Scientist: The target is an M48 family metallopeptidase from Bacillaceae, with this sequence: MQIGGQTPVLLVQKYGVENPAVDVRLMKARWGSALTDKKMILLNAELIKAPKYCIDYVVLHELIHFKYNDHSEKFYQMLYSLMPDWEKRKAILDEEIVKDL

The starting binder is a nanobody, numbered sequentially along its chain: EVQLVESGGGLVQPGGSLRLSCAASGFLFFLYYMSWVRQAPGKGLEWIGRIGLLGRTKYNPSLESLVTISRDNSKNTLYLQMNSLRAEDTATYYCAREFDDGLSVIGGNFDYWGQGTTVTVSS

Co-folded model of the target and the binder:
């Protein structure tokens, strides 16, 4: 049984987003960050507490920034198209996963 | 431009109930965690509670039995229901938008506030 079907990298390939480097570090204020000029995404080490589908949401969110650098309507249209349940995944992440930050 | 406008305040007797509204405009309301905060005269800000994207709430434990926060995304409106009001609940009540740059850790960082609506509990 698959949740979401495909990995975030596969979902964005048709939009010309290449596979970025991934680094993990403790972050105080956010779940992830995109360093688009370095072709890299950063993931918060605290995501280890989260289910995979929440991590997939974070990764997809950052990959879309390689196409749309801001949180415009186009960013959310693409996010919704690729991951229709993204709001549920974000809510679980924000409300259930990390309580000590 | 982001706007938050509270309404529904006024004079109420002890033991009474009151429902406050916060009309939101200028942003995609459904994407944001929203909070209610109050300030009694001469006192600091007191966080009342937060409502999430799908309607889950979290409350200040000292107020949890007295308040209910809800939202109607189709009307871009946040609500605060208050019951069994006491004189110490006299305050200006603000709605506030939680800061979120997409993947921010949510909690207590507010980027926009309403003007507030005043509730006076007096016999």
């Amino acid at each position: 049984m698959q949740i979401g079907g495909q990995t975030p990298v596969l979902l964005v390939q048709k939009y010309g987003v290449e596979n970025p480097a991934v680094d993990v570090r403790l972050m105080k204020a956010r779940w992830g960050s995109a360093l688009t000029d370095k072709k890299m995404i950063l993931l918060n080490a605290e995501l280890i507490k989260a289910p995979k589908y929440c991590i997939d949401y974070v990764v997809l969110h950052e990959l879309i920034h390689f196409k749309y650098n801001d949180h415009s309507e186009k960013f959310y249209q693409m996010l919704y198209s690729l991951m229709p349940d993204w709001e549920k995944r974000k809510a679980i992440l924000d409300e259930e996963i990390v309580k000590d930050l | 431009e982001v706007q938050l406008v509270e309404s529904g305040g006024g004079l109420v007797q002890p033991g009474g109930s009151l429902r406050l509204s916060c009309a939101a405009s200028g942003f995609l309301f459904f994407l944001y965690y929203m909070s209610w905060v109050r300030q009694a005269p001469g006192k600091g800000l007191e966080w009342i509670g937060r409502i999430g994207l799908l309607g889950r709430t979290k409350y200040n434990p000292s107020l949890e039995s007295l308040v209910t926060i809800s939202r109607d995304n189709s009307k871009n409106t946040l609500y605060l229901q208050m019951n069994s009001l006491r004189a110490e609940d006299t305050a200006t009540y603000y709605c506030a938008r939680e800061f979120d740059d997409g993947l921010s850790v949510i909690g207590g960082n507010f980027d926009y506030w309403g003007q507030g609506t005043t509730v006076t509990v007096s016999s």

Where does it sit?

Colleague: Against several target helices and the stretch around target Trp31. Every structure and binding effect here is computed, and none is measured.

Scientist: Call the best design so far the template. In the first round, with tyrosine in place of Val105 and arginine in place of Gly107, does the binder hold on differently?

Colleague: Yes, it is predicted to hold better, and becomes the template. In CDR3, Tyr105 keeps valine's contacts, reaches target Val98 and Leu101, and hydrogen-bonds to the target backbone at Met27 and Lys28. Binder Arg107 adds a salt bridge to target Asp94. Either substitution could be responsible.

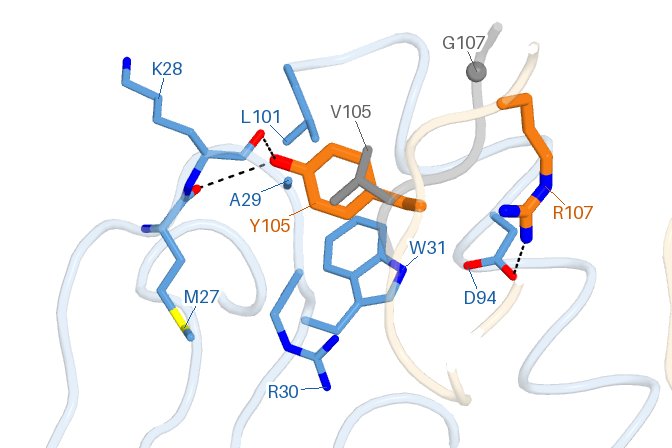
Tyrosine in place of Val105 and arginine in place of Gly107 (old gray, new orange), near target Lys28, Trp31 and Asp94 (blue). Only one of the repeated predictions is pictured each time, with dashes for its possible hydrogen bonds; the text follows the consensus of the predictions, so the two can differ.

Scientist: Tell me what threonine in place of Leu54 does to affinity.

Colleague: It lowers predicted affinity. This CDR2 leucine rests against target Glu87, Lys88 and Ala91, which the shorter threonine hardly reaches.

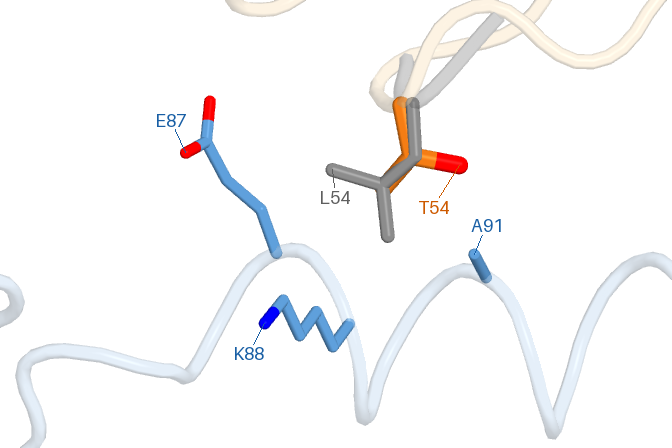
Threonine in place of Leu54, near target Glu87, Lys88 and Ala91.

Scientist: True or false: tyrosine in place of Leu53, lysine in place of Arg56 and threonine in place of Ser104 would together outperform the template.

Colleague: False, they are expected to underperform. Binder Tyr53 touches more of the target and Lys56 keeps arginine's contacts, but Thr104 switches its hydrogen bond from target Ala29 to Arg30. Binder Arg107 also loses its salt bridge, which may contribute.

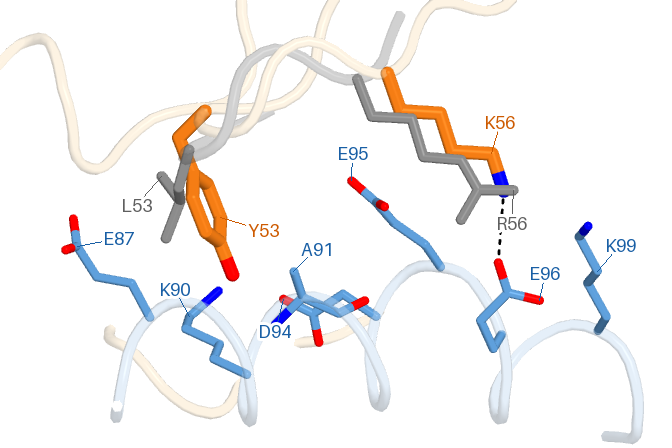
Tyrosine in place of Leu53 and lysine in place of Arg56, near target Lys90 and Glu96.

Scientist: I'm considering ordering lysine in place of Tyr33, methionine in place of Leu103 and tyrosine in place of Arg107. Better or worse?

Colleague: Far worse, by prediction. Methionine keeps leucine's contacts, the bridge to target Asp94 passes from binder position 107 to 33, and binder Tyr105 loses target Met27 and Lys28. No single cause is isolated.

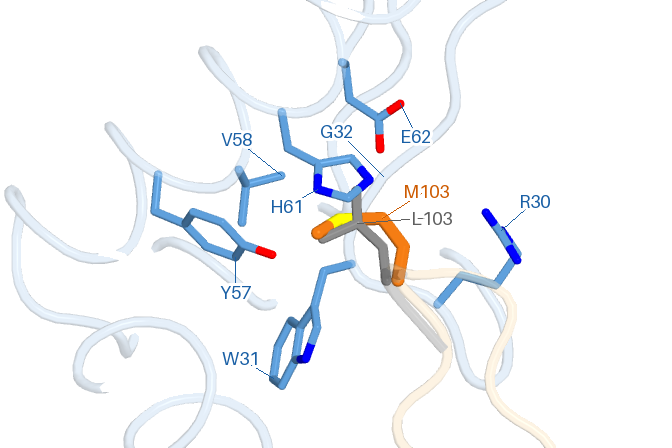
Methionine in place of Leu103, near target Trp31, Tyr57 and His61.

Scientist: With glycine in place of Leu53 and phenylalanine in place of Asp100, does the hold change?

Colleague: Yes, the predicted hold is far weaker. Both original residues meet target Lys90, by packing and a salt bridge respectively. Losing those may matter, but the variant cannot be placed reliably.

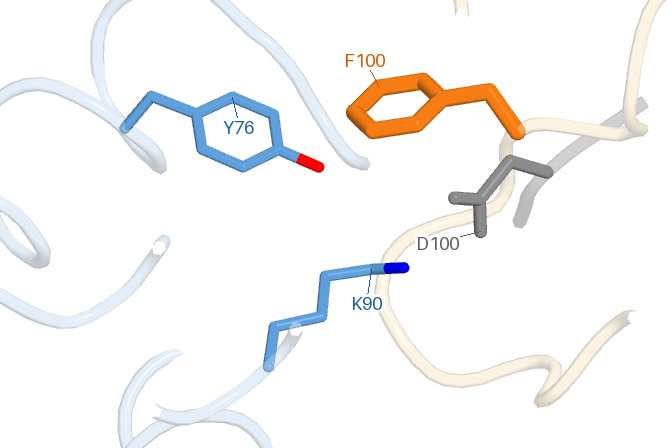
Phenylalanine in place of Asp100, near target Tyr76 and Lys90.

Scientist: What does isoleucine in place of Leu31 do to affinity?

Colleague: It raises computed affinity and joins the template. Either side chain at this CDR1 position meets target Tyr76 and Trp86, but binder Leu28 now also reaches the former and binder Leu53 the latter. The different branching may help its neighbours settle.

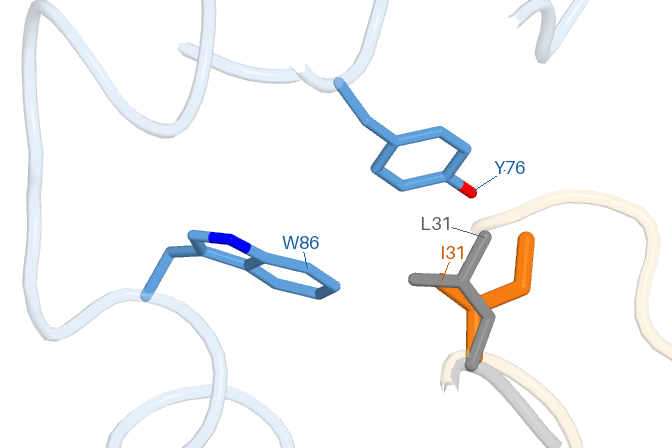
Isoleucine in place of Leu31, near target Tyr76 and Trp86.

Scientist: True or false: isoleucine in place of Leu28 with valine in place of Tyr105 would outperform the template.

Colleague: False, predicted binding falls sharply. Isoleucine keeps leucine's contacts, while valine gives up tyrosine's extra packing and hydrogen bonds. That loss is a plausible contributor, though not isolated here.

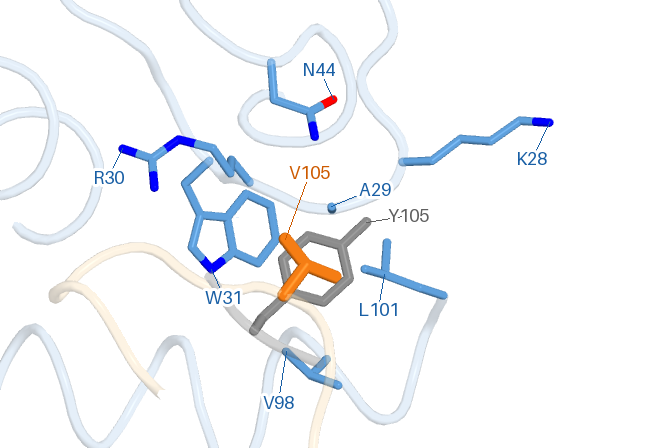
Valine in place of Tyr105, near target Lys28, Val98 and Leu101.

Scientist: Suppose I order asparagine in place of Gly102, glutamine in place of Ser104 and tryptophan in place of Tyr105. Better or worse?

Colleague: Far worse in the model. Asparagine gains contacts and tryptophan packs like tyrosine, but the side-chain hydrogen bonds to the target backbone at Met27, Lys28 and Ala29 disappear, as does binder Arg107's salt bridge. Added bulk apparently cannot compensate.

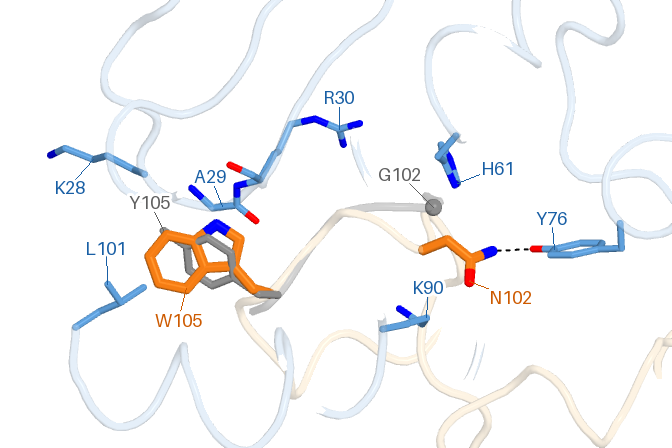
Tryptophan in place of Tyr105 and asparagine in place of Gly102, near target Lys28, His61 and Tyr76.

Scientist: Does the hold change with valine in place of Ile31, valine in place of Tyr105 and tyrosine in place of Phe110?

Colleague: Not really; the prediction is about the same, so the template stays. Binder Val31 keeps isoleucine's partners, and position 110 makes no lasting contact either way. Binder Val105 again sheds tyrosine's extra contacts, so that loss isn't always costly. The contacts don't explain why.

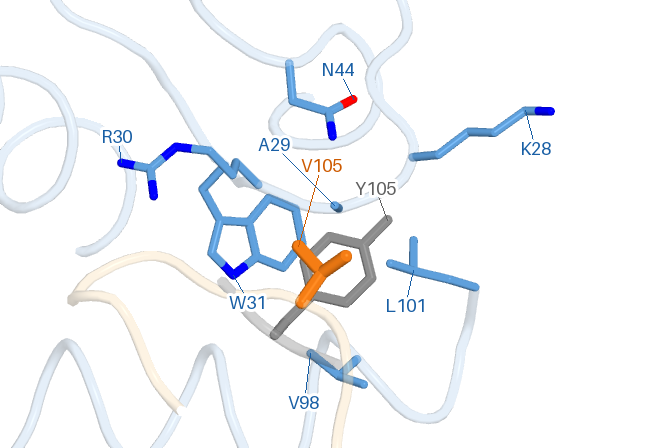
Valine in place of Tyr105, near target Ala29, Arg30 and Trp31.

Scientist: Tell me what isoleucine in place of Leu28, arginine in place of Phe30 and valine in place of Ile31 do to affinity.

Colleague: They raise predicted affinity, and all enter the template. Binder positions 28 and 31 keep their partners. Where phenylalanine only grazes the surface, arginine forms a salt bridge with target Glu73 and a hydrogen bond with target Tyr80. Still, the credit belongs to the group.

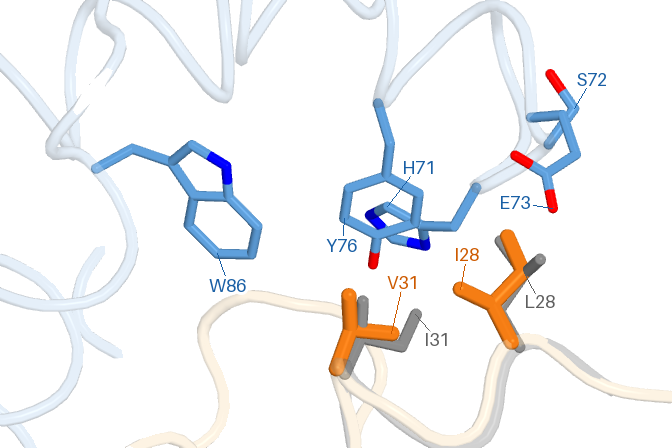
Isoleucine in place of Leu28 and valine in place of Ile31, near target Glu73, Tyr76 and Trp86.

Scientist: True or false: glutamine in place of Leu53 with methionine in place of Leu103 would outperform the template.

Colleague: False, it is expected to do far worse. Methionine again retains leucine's contacts. Glutamine leaves target Trp86, Glu87 and Lys90 for Ala91, Asp94 and Glu95, and binder Val31 loses target Tyr76, suggesting disturbed hydrophobic packing.

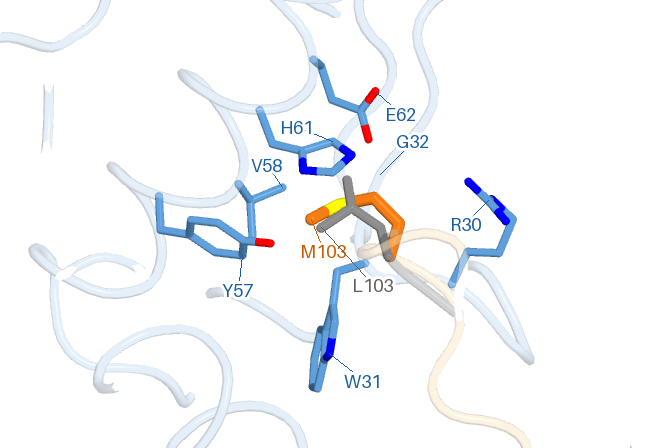
Methionine in place of Leu103, near target Tyr57, Val58 and His61.

Scientist: Would ordering histidine in place of Arg107 get me better or worse binding?

Colleague: Worse; predicted binding drops. Histidine, shorter and mostly neutral, finds no stable partner, so the missing salt bridge to target Asp94 is a likely reason.

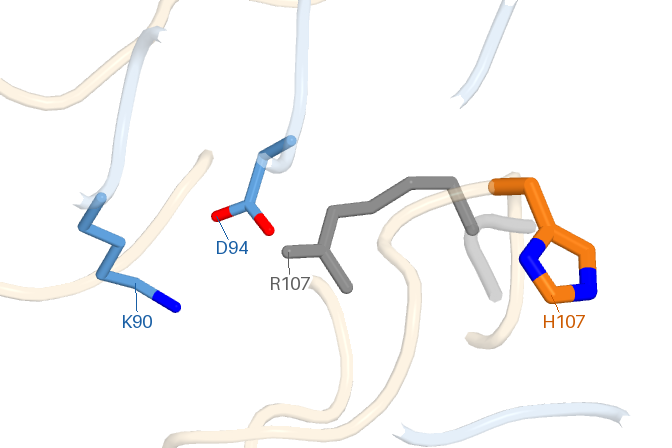
Histidine in place of Arg107, near target Lys90 and Asp94.

Scientist: With tyrosine in place of Leu103, does the binder hold differently?

Colleague: Yes, it loses much of its predicted hold. This CDR3 leucine nestles among target Gly32, Tyr57, Val58, His61 and Glu62. Tyrosine loses target Tyr57, Val58 and the backbone hydrogen bond to Trp31, probably because its ring fits poorly.

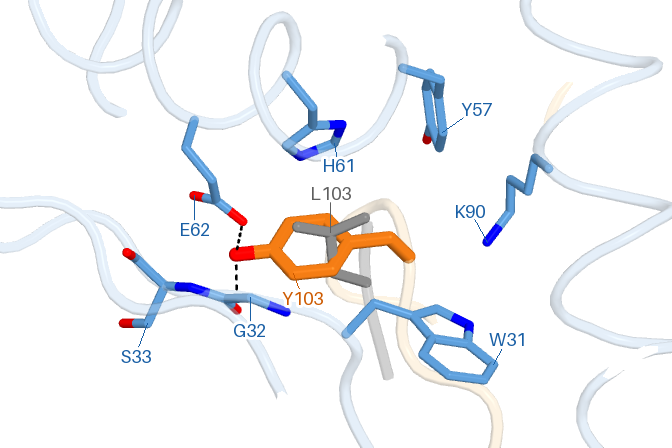
Tyrosine in place of Leu103, near target Trp31, Tyr57 and Glu62.

Scientist: Tell me what serine in place of the binder's Arg30 does to affinity.

Colleague: It leaves computed affinity about unchanged, and arginine stays. Serine only brushes target Glu87 and loses the bonds to target Glu73 and Tyr80, so those seem to contribute little.

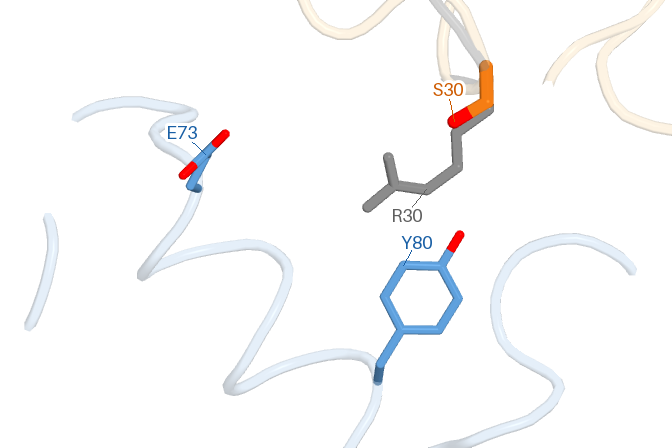
Serine in place of binder Arg30, near target Glu73 and Tyr80.

Scientist: True or false: serine in place of Leu103 with glutamate in place of Ser104 would outperform the template.

Colleague: False, modelled binding is far weaker. Serine trades leucine's packing for hydrogen bonds to target Gly32 and Glu62, while glutamate loses the bond to target Ala29. Polar contacts seem a poor replacement for leucine's bulk, though either substitution could hurt.

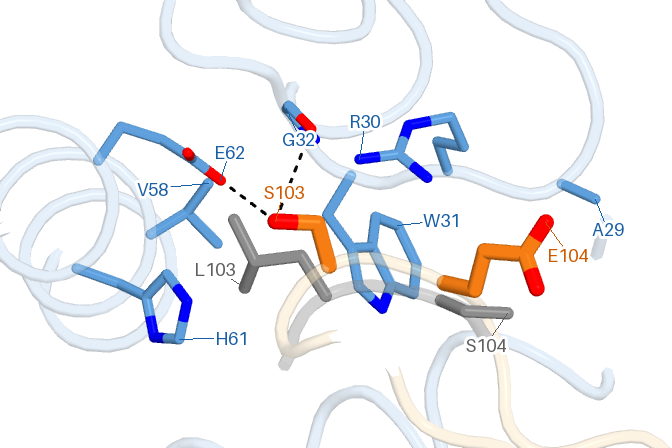
Serine in place of Leu103 and glutamate in place of Ser104, near target Ala29, Gly32 and Glu62.

Scientist: I'm weighing a binder with phenylalanine in place of Arg30, leucine in place of Val31 and aspartate in place of Leu54. Better or worse?

Colleague: Far worse, as predicted. The first two restore starting residues, and binder Ile28 loses target Tyr76. Aspartate gives up leucine's packing against target Glu87 and Lys88, and its charge may be unwelcome near that glutamate.

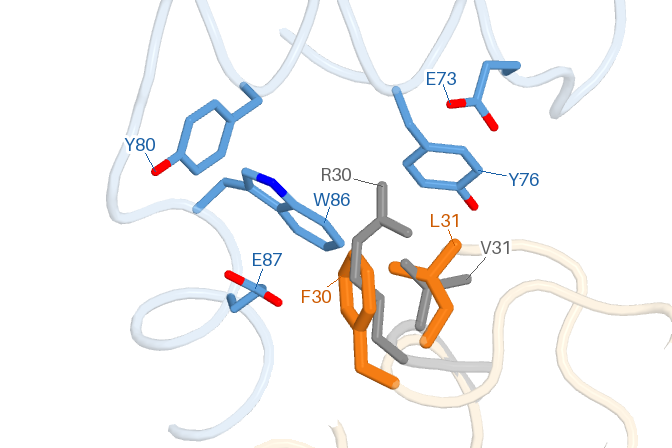
Leucine in place of Val31 and phenylalanine in place of binder Arg30, near target Tyr76, Tyr80 and Trp86.

Scientist: Does leucine in place of Ile106 alter the hold?

Colleague: Not really; the predicted hold is similar, and isoleucine stays. Both isomers lean on target Ala29 from CDR3.

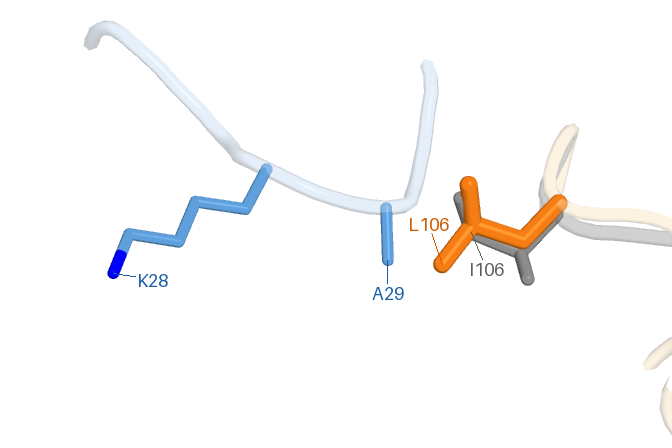
Leucine in place of Ile106, near target Lys28 and Ala29.

Scientist: What does lysine in place of Leu54 do to affinity?

Colleague: It lowers predicted affinity. Lysine still touches target Glu87, without a salt bridge, and loses target Lys88. As with threonine, reduced packing is the likely cost.

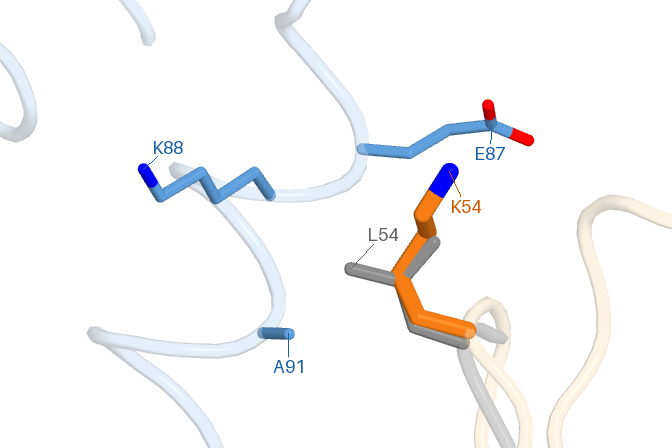
Lysine in place of Leu54, near target Glu87, Lys88 and Ala91.

Scientist: Which design is best overall?

Colleague: The template from round ten, predicted to bind far better than the start, with a confidently modelled interface. Its new residues are Ile28, Arg30, Val31, Tyr105 and Arg107: EVQLVESGGGLVQPGGSLRLSCAASGFIFRVYYMSWVRQAPGKGLEWIGRIGLLGRTKYNPSLESLVTISRDNSKNTLYLQMNSLRAEDTATYYCAREFDDGLSYIRGNFDYWGQGTTVTVSS

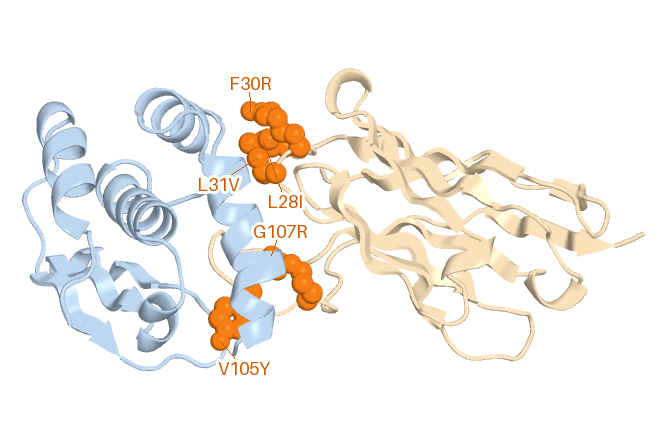
The final complex, with the target pale blue, the binder pale orange and side chains that differ from the start as orange spheres.

Scientist: So what does this target want from a binder?

Colleague: In CDR3, the predictions favor leucine at 103, against target Tyr57 and Val58, and arginine at 107, reaching target Asp94. Tyrosine at 105 offers both packing and hydrogen bonds to the target backbone, although valine ties in one combination. In CDR2 they favor leucines at 53 and 54, lying along a target helix. In CDR1 they favor isoleucine or valine at 31, against target Tyr76 and Trp86. Binder positions 30 and 106 show some tolerance.

They argue against short polar or charged residues at binder position 54, histidine at 107 and tyrosine at 103. Every other replacement of binder Leu103, and each of Leu53 or Asp100, also fares poorly, though always alongside other substitutions.